Q: The target is the CheW-like domain of the Helicobacter pylori sensor histidine kinase CheAY: IIQALLVGVQEEYYAIPLSSVLETVRISQDEIYTVDGKSVLRLRDEVLSLVRLSDIFKVDAILESNSDVYVVIIGLADQKIGVIVDYLIGQEEVVIKSLGYYLKNTRGIAGATVRGDGKITLIVDVGAMMDMAKS

The starting binder is an antibody Fv: VH: QVQLVQSGAEVKKPGASVKVSCKASGYTSRSEDIHWVRQAPGQGLEWMGRILFARPYTKYAPRLQDRVTMTRDTSTSTVYMELSSLRSEDTAVYYCARGEFGYGPDYWGQGTTVTVSS VL: DVVMTQSPLSLPVTLGQPASISCKSSQSLLNFNGDNGLHWFQQRPGQSPRRLIYKASNRSSGVPDRFSGSGSGTDFTLKISRVEAEDVGVYYCMQTIQTPYTFGQGTRLEIK

Predicted structure:
């Protein structure tokens, strides 16, 4: 059982371990810059690499050019990145079930849980997210 | 300028169901939600649940989860709360209230009185 | 469930005098980013609730500056620096850290 921030991309729900969440921000598209082909955000006095959760799991995002962008800022050790999501849903306790032998190496996923309504929520692997942002 | 307009008062018998509507103007965020809160006569406020407007994500108070259903119609900007198997203790004013993650509900509807009596 | 306890439950106040309402939670309401998920509402007689304070200390738009909120973690206070006749009503604290979200019992403010 862990505390997690629930987020959404399209019709899928994802859980980010709350211990790794530093803050959430809502920004405009105009605040996202491109440096060497990578999206970045200037937040106060820092420049953060951005990754889109939709790109990691190869689903379409529902972002429009003038719509707000939701960013979950996550940290591991002394590194920070921003994760772009479609929806901020809320904070919940989730019961982690491992992906089992056959699925344990799915990149970016640490586990899964089943909600009371039968929907699957994937628990993201923050370490893998950090590695993907470096690429 | 944000307004939530609820459906009118209802009188119901025990065992029936009630469905209250809440029409909102000016939804501007994908993360806005609608809370339902009720208040029995002379009593305090009880949170019943919430529904995310852009997606049909719901979370209900555990004490009510077997009897409450919340739905939304994005084309009309309307949220519905249905409470089944009504009892006399369900007599209350039912409010919808708009919120956003982290801020608590800021705009409240006018309330809908539901009376459950034989 | 997070239990929210308000005191006093009845608060008679002389016009022009200060008022103070306490709200105590059964567990910390401090969120991961340093915000408190504690909000204050006013319900005037015959009206819907209205948010006065969000995140423990931030005044909602249109709320007079005689209202202020303070506190963190488990202990929170709503203050009215000088009570006016229009302040009559019931005041509730609410937590939004953990579902089910919960309210305090309410504090009825009345003019002596």

Where do they meet?

A: Mostly along the target's strands. Heavy-chain loops cover target residues Tyr87 to Glu92, along with Tyr13, Arg26 and Tyr70, while CDR-L1 lies against Leu18, Val21, Glu23 and Thr24. Binder residues carry H: or L: for their chain, target residues have no prefix, and numbering runs sequentially along each chain. All structures and outcomes here are computed predictions, not assay measurements.

Q: What do H:R30L and H:F101Y do together?

A: Predicted affinity falls sharply. In the starting design, H:Arg30 lies against Ile62, Tyr70 and Tyr87 and hydrogen-bonds to Ser67 and the backbones of Asp68 and Asp86, while H:Phe101 contacts Leu5 and Gly90. Leucine cannot supply those side-chain bonds, but the variant has no reliable placement, and either change could be responsible.

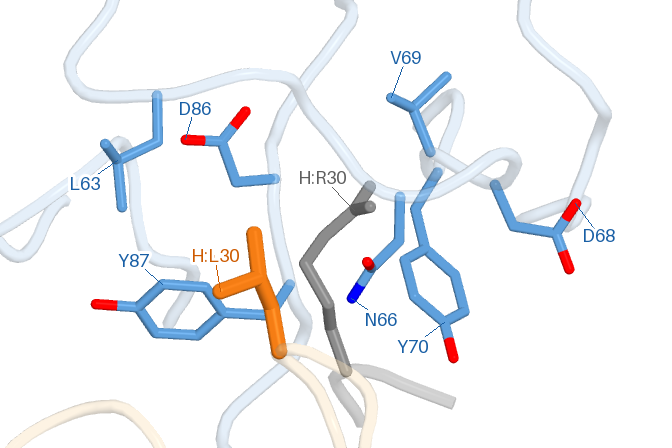
H:R30L is shown with the old side chain gray, the new one orange, and target residues including Asp68, Tyr70 and Asp86 blue. Throughout, dashed lines are the polar contacts of just the one model drawn; only those that persist from model to model count as bonds in the text.

Q: What about H:S31V with H:F101N?

A: The predicted loss is large, and the binding position becomes uncertain. H:Ser31 normally touches Tyr70 and hydrogen-bonds to the Leu88 backbone. Valine removes its hydroxyl, while asparagine replaces a nonpolar ring with a polar amide. Either could hurt.

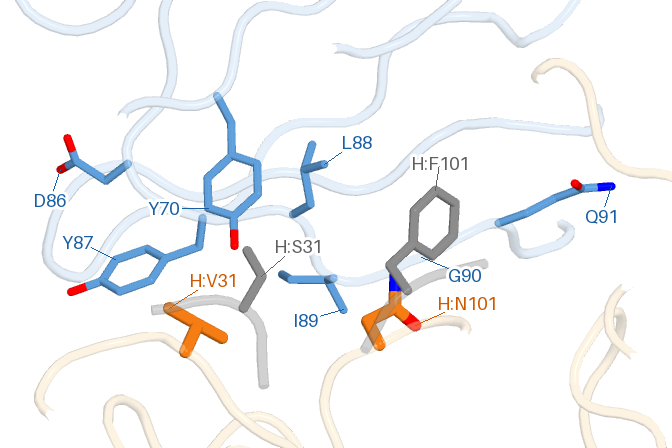
H:S31V and H:F101N appear with target Tyr70 and Asp86 through Gln91.

Q: And H:R30K with L:N33Q?

A: They are predicted to impair binding. Lysine keeps the charge but trades arginine's network for a hydrogen bond to Ser65. L:Gln33 retains the Glu23 contact and adds a bond to the Thr24 backbone. The lost network is a plausible cause, though the changes are not separated.

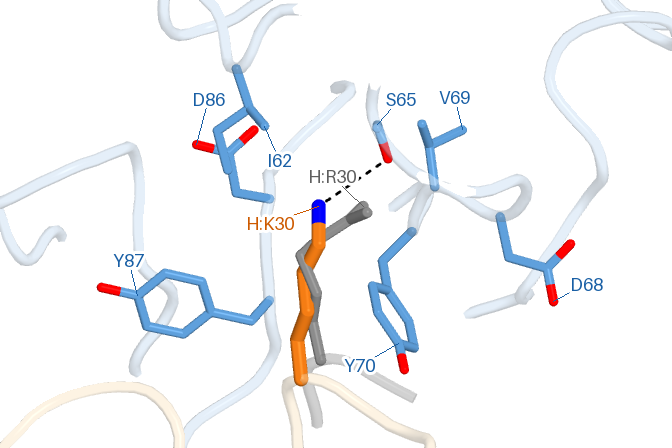
H:R30K is drawn with target Ser65, Asp68, Tyr70 and Asp86.

Q: How does H:R55G fare?

A: Predicted affinity rises, making this the current lead. Arginine contacts Glu11 and hydrogen-bonds to Tyr87 and the Gln10 backbone, whereas glycine only grazes Tyr87. However, H:Leu52 now settles against Tyr87 and H:Pro56 against Glu11. Less bulk or more backbone freedom may let CDR-H2 fit better.

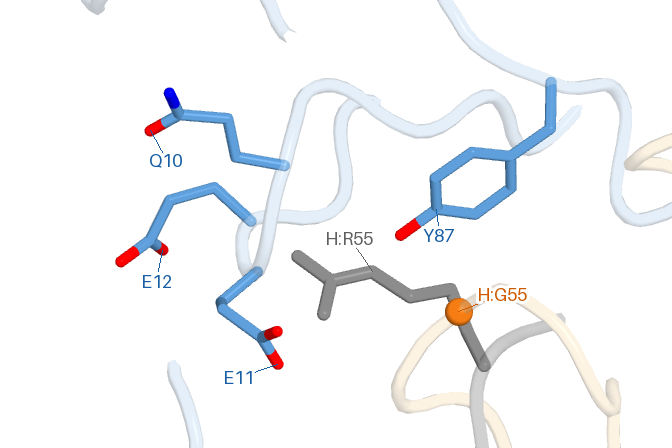
H:R55G appears beside target Gln10, Glu11 and Tyr87.

Q: What happens with H:S29L?

A: Predicted affinity falls. This CDR-H1 position exchanges a hydrogen bond to Tyr70 for contact with Arg26, and H:Ser31 loses its packing against Tyr70. A small polar residue seems better suited here.

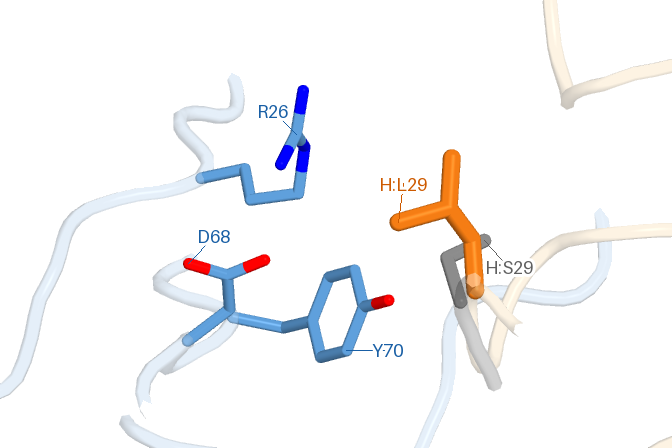
H:S29L is shown with target Arg26, Asp68 and Tyr70.

Q: And H:L52F with H:E100L?

A: Predicted affinity is essentially unchanged, so neither is kept. Phenylalanine adds Leu88 to leucine's contacts with Tyr87 and Ile89, while H:Leu100, in CDR-H3, gives up the salt bridge to Arg26. A gain and a loss may be cancelling.

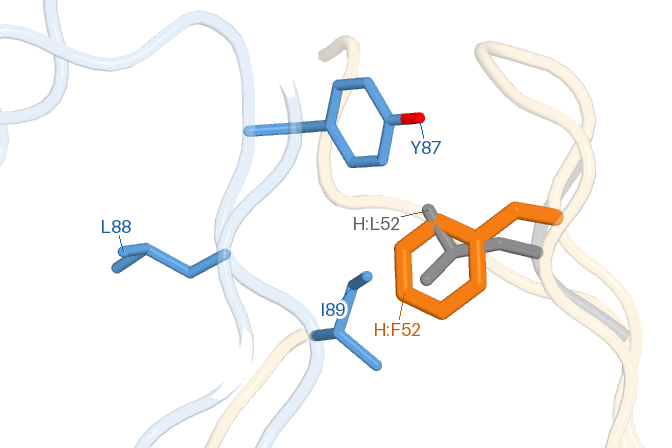
H:L52F appears with target Tyr87, Leu88 and Ile89.

Q: What comes of H:R50I with H:Y57M?

A: They are predicted to impair binding severely, leaving no dependable model of the complex. In the current lead, H:Arg50 hydrogen-bonds to the Ile89 backbone, and H:Tyr57 rests against Tyr13 and Ile89 while bonding to Glu92. Both replacements remove polar groups from CDR-H2, but their separate costs are unknown.

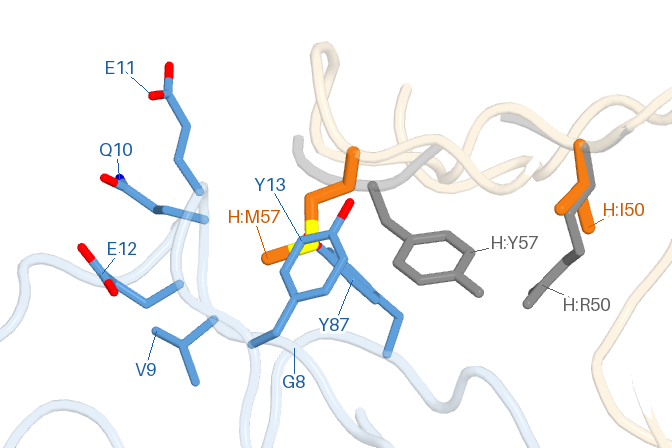
H:R50I and H:Y57M appear near target Gly8 through Tyr13 and Tyr87, with the old binder overlaid on the new pose.

Q: What does L:F32R do?

A: It brings a large predicted loss. The phenylalanine sits among Leu5, Leu18, Val21, Glu23 and Thr24. The variant cannot be placed with confidence, but a charged group probably suits this largely nonpolar patch poorly, even with Glu23 nearby.

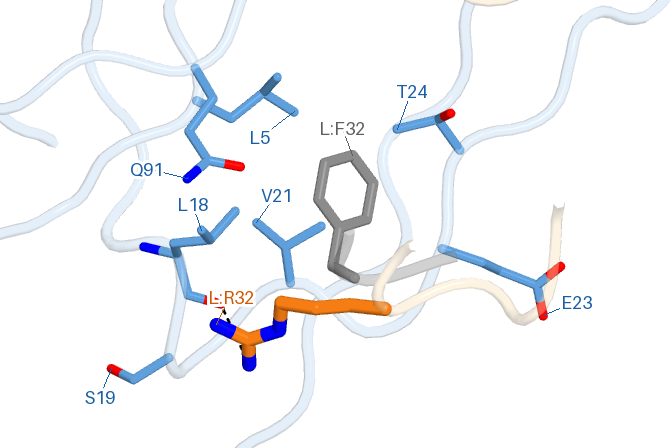
L:F32R is drawn among target Leu5, Leu18, Val21 and Glu23.

Q: How about H:L52F with L:F32Y?

A: Predicted affinity rises slightly, and both join H:R55G in the current lead. H:Phe52 again extends the packing to Leu88. L:Tyr32 preserves the ring's contacts and adds a hydrogen bond to Thr24. This variant alone cannot divide the credit.

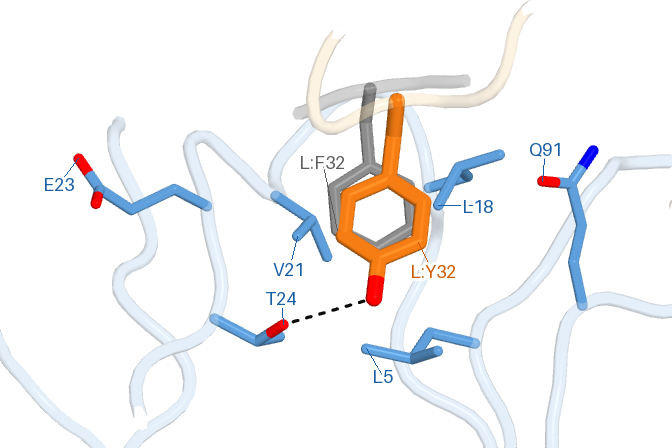
L:F32Y is shown with target Leu5, Leu18, Val21 and Thr24.

Q: And H:R30T?

A: There is a slight predicted loss. Arginine's salt bridge to Asp86 in the current lead disappears, and threonine only brushes Glu64, Ser65 and Tyr87. New hydrogen bonds from H:Tyr27 and H:Ser29 to Asn66 may soften the cost.

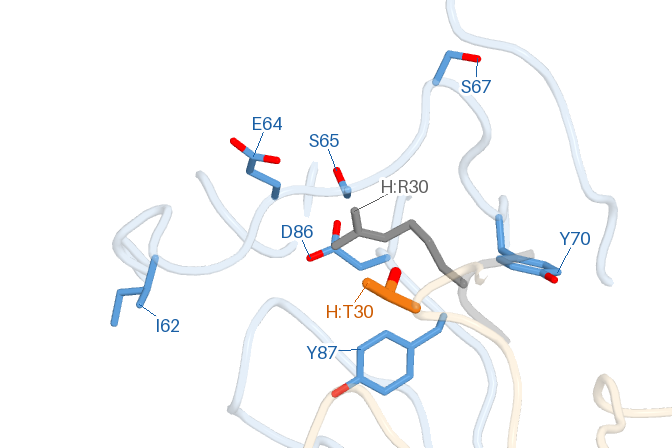
H:R30T appears with target Glu64, Ser65, Asp86 and Tyr87.

Q: What is the effect of H:A54K?

A: It is predicted to improve binding slightly and is carried forward. Lysine keeps alanine's Tyr87 contact and also reaches Leu63, although H:Ser31 and H:Phe52 lose their links to Leu88. Its length may matter more than its charge, since no salt bridge appears.

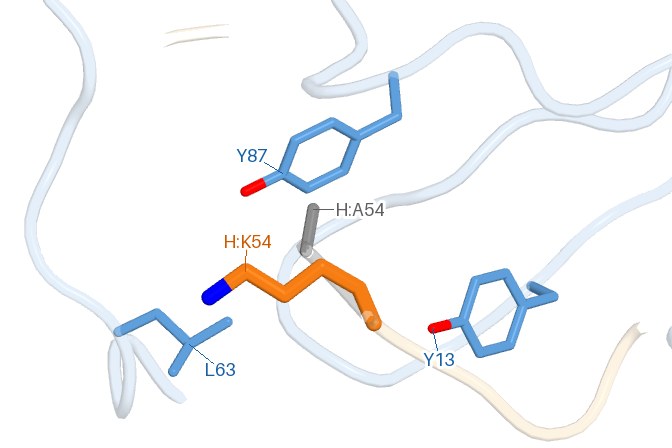
H:A54K is drawn beside target Tyr13, Leu63 and Tyr87.

Q: What about H:F101S?

A: Predicted affinity drops. The CDR-H3 ring covers Leu88, Ile89 and Gly90 in the current lead. Serine instead hydrogen-bonds to the Ile89 backbone, and the binder shifts. That bond apparently cannot replace broad nonpolar contact.

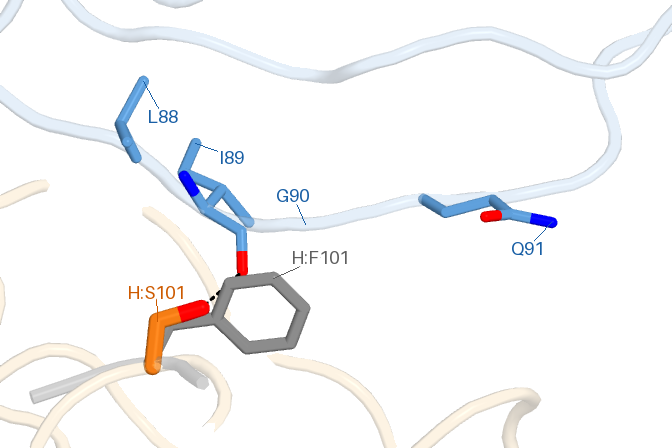
H:F101S appears along target Leu88 through Gln91.

Q: And the reversal L:Y32F?

A: It is predicted to impair binding. The ring still contacts Leu5, Leu18, Val21 and Thr24, but the hydrogen bond to Thr24 is gone. Because only the hydroxyl is removed, this suggests that tyrosine contributes in its own right.

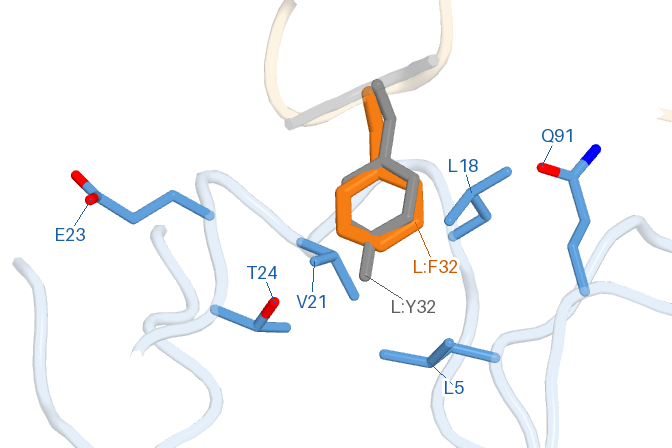
L:Y32F is shown among target Leu5, Leu18, Val21 and Thr24.

Q: How does H:E100Q fare?

A: Predicted affinity falls steeply. Glutamate forms a salt bridge with Arg26 and both touches and hydrogen-bonds to Tyr70, while neutral glutamine has only a hydrogen bond to Arg26. Charge probably matters, yet the earlier variant with H:Leu100 and H:Phe52 holds level. The backgrounds differ, and the contacts do not fully explain the gap.

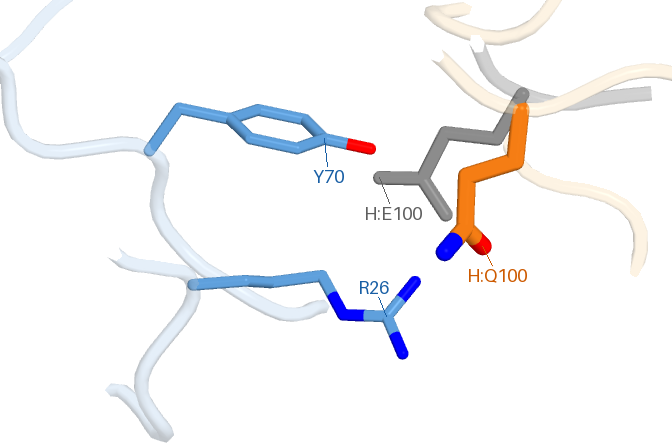
H:E100Q appears with target Arg26 and Tyr70.

Q: What about H:E100L with H:G102E?

A: The result is a predicted loss. Leucine makes only faint contact with Arg26 and Tyr70, and the binder shifts. H:Glu102, replacing a glycine with no stable contact, merely skims Thr24, so the relocated charge does not restore the salt bridge.

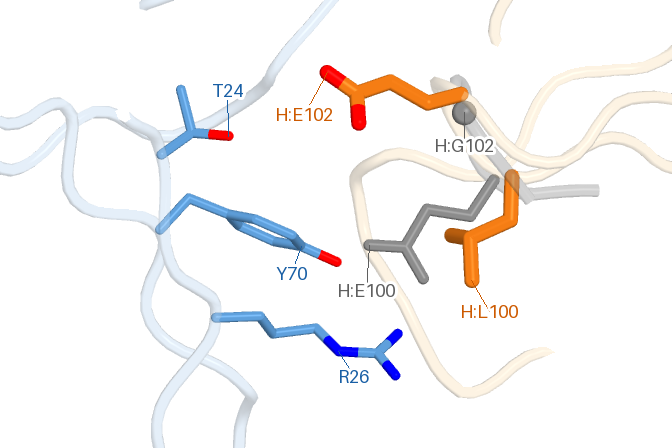
H:E100L and H:G102E are drawn with target Thr24, Arg26 and Tyr70.

Q: What does H:K54I do?

A: Predicted affinity holds about level, and lysine stays. Isoleucine replaces packing against Leu63 and Tyr87 with glancing contacts, while H:Ser29 and H:Ser31 gain hydrogen bonds to Tyr70, perhaps compensating. A positive charge seems dispensable here.

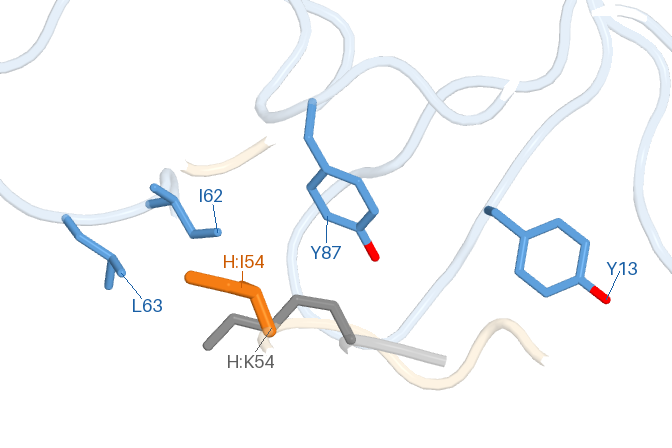
H:K54I appears near target Ile62, Leu63 and Tyr87.

Q: And H:F52L with H:K54W?

A: Predicted affinity falls. Leucine keeps Tyr87 but loses phenylalanine's contacts with Tyr13 and Ile89. Tryptophan loses Leu63 and hardly reaches Tyr87, and the binder moves. Reduced packing, awkward bulk or both could be responsible.

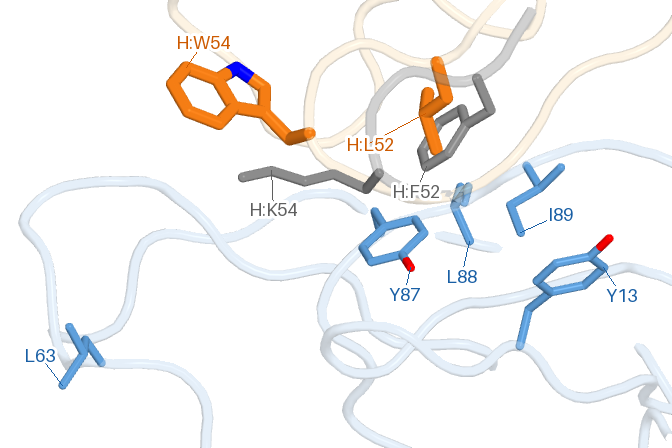
H:F52L and H:K54W are shown with target Tyr13, Leu63, Tyr87 and Ile89.

Q: Which design comes out best overall?

A: The one carrying H:L52F, H:A54K, H:R55G and L:F32Y. It shows a large predicted gain over the start, with moderate confidence in its modelled interface. Its sequence is: VH: QVQLVQSGAEVKKPGASVKVSCKASGYTSRSEDIHWVRQAPGQGLEWMGRIFFKGPYTKYAPRLQDRVTMTRDTSTSTVYMELSSLRSEDTAVYYCARGEFGYGPDYWGQGTTVTVSS VL: DVVMTQSPLSLPVTLGQPASISCKSSQSLLNYNGDNGLHWFQQRPGQSPRRLIYKASNRSSGVPDRFSGSGSGTDFTLKISRVEAEDVGVYYCMQTIQTPYTFGQGTRLEIK

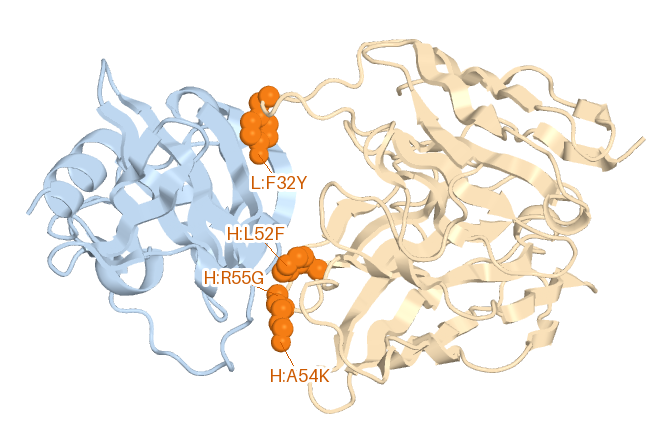
The whole final complex shows the target pale blue, the binder pale orange, and side chains that differ from the start as orange spheres.

Q: What does this target want from a binder?

A: The predictions favor aromatic rings over its nonpolar surfaces: H:Phe101 along Leu88 to Gly90, and L:Tyr32 against Leu5, Leu18 and Val21, with a hydroxyl for Thr24. H:Phe52 and H:Tyr57 cover Tyr13 and Ile89, and H:Arg50 bonds to the Ile89 backbone, though none of these three is changed alone.

Around Arg26, Tyr70 and Asp86, they favor polar partners: acidic H:Glu100, small H:Ser29 and, more mildly, long, basic H:Arg30. In CDR-H2, glycine is preferred to arginine at H:55, while H:54 accepts lysine or isoleucine. The changes to avoid are putting arginine at L:32, shrinking H:Phe101 to a small polar residue, placing leucine at H:29 and neutralizing H:Glu100, especially with glutamine.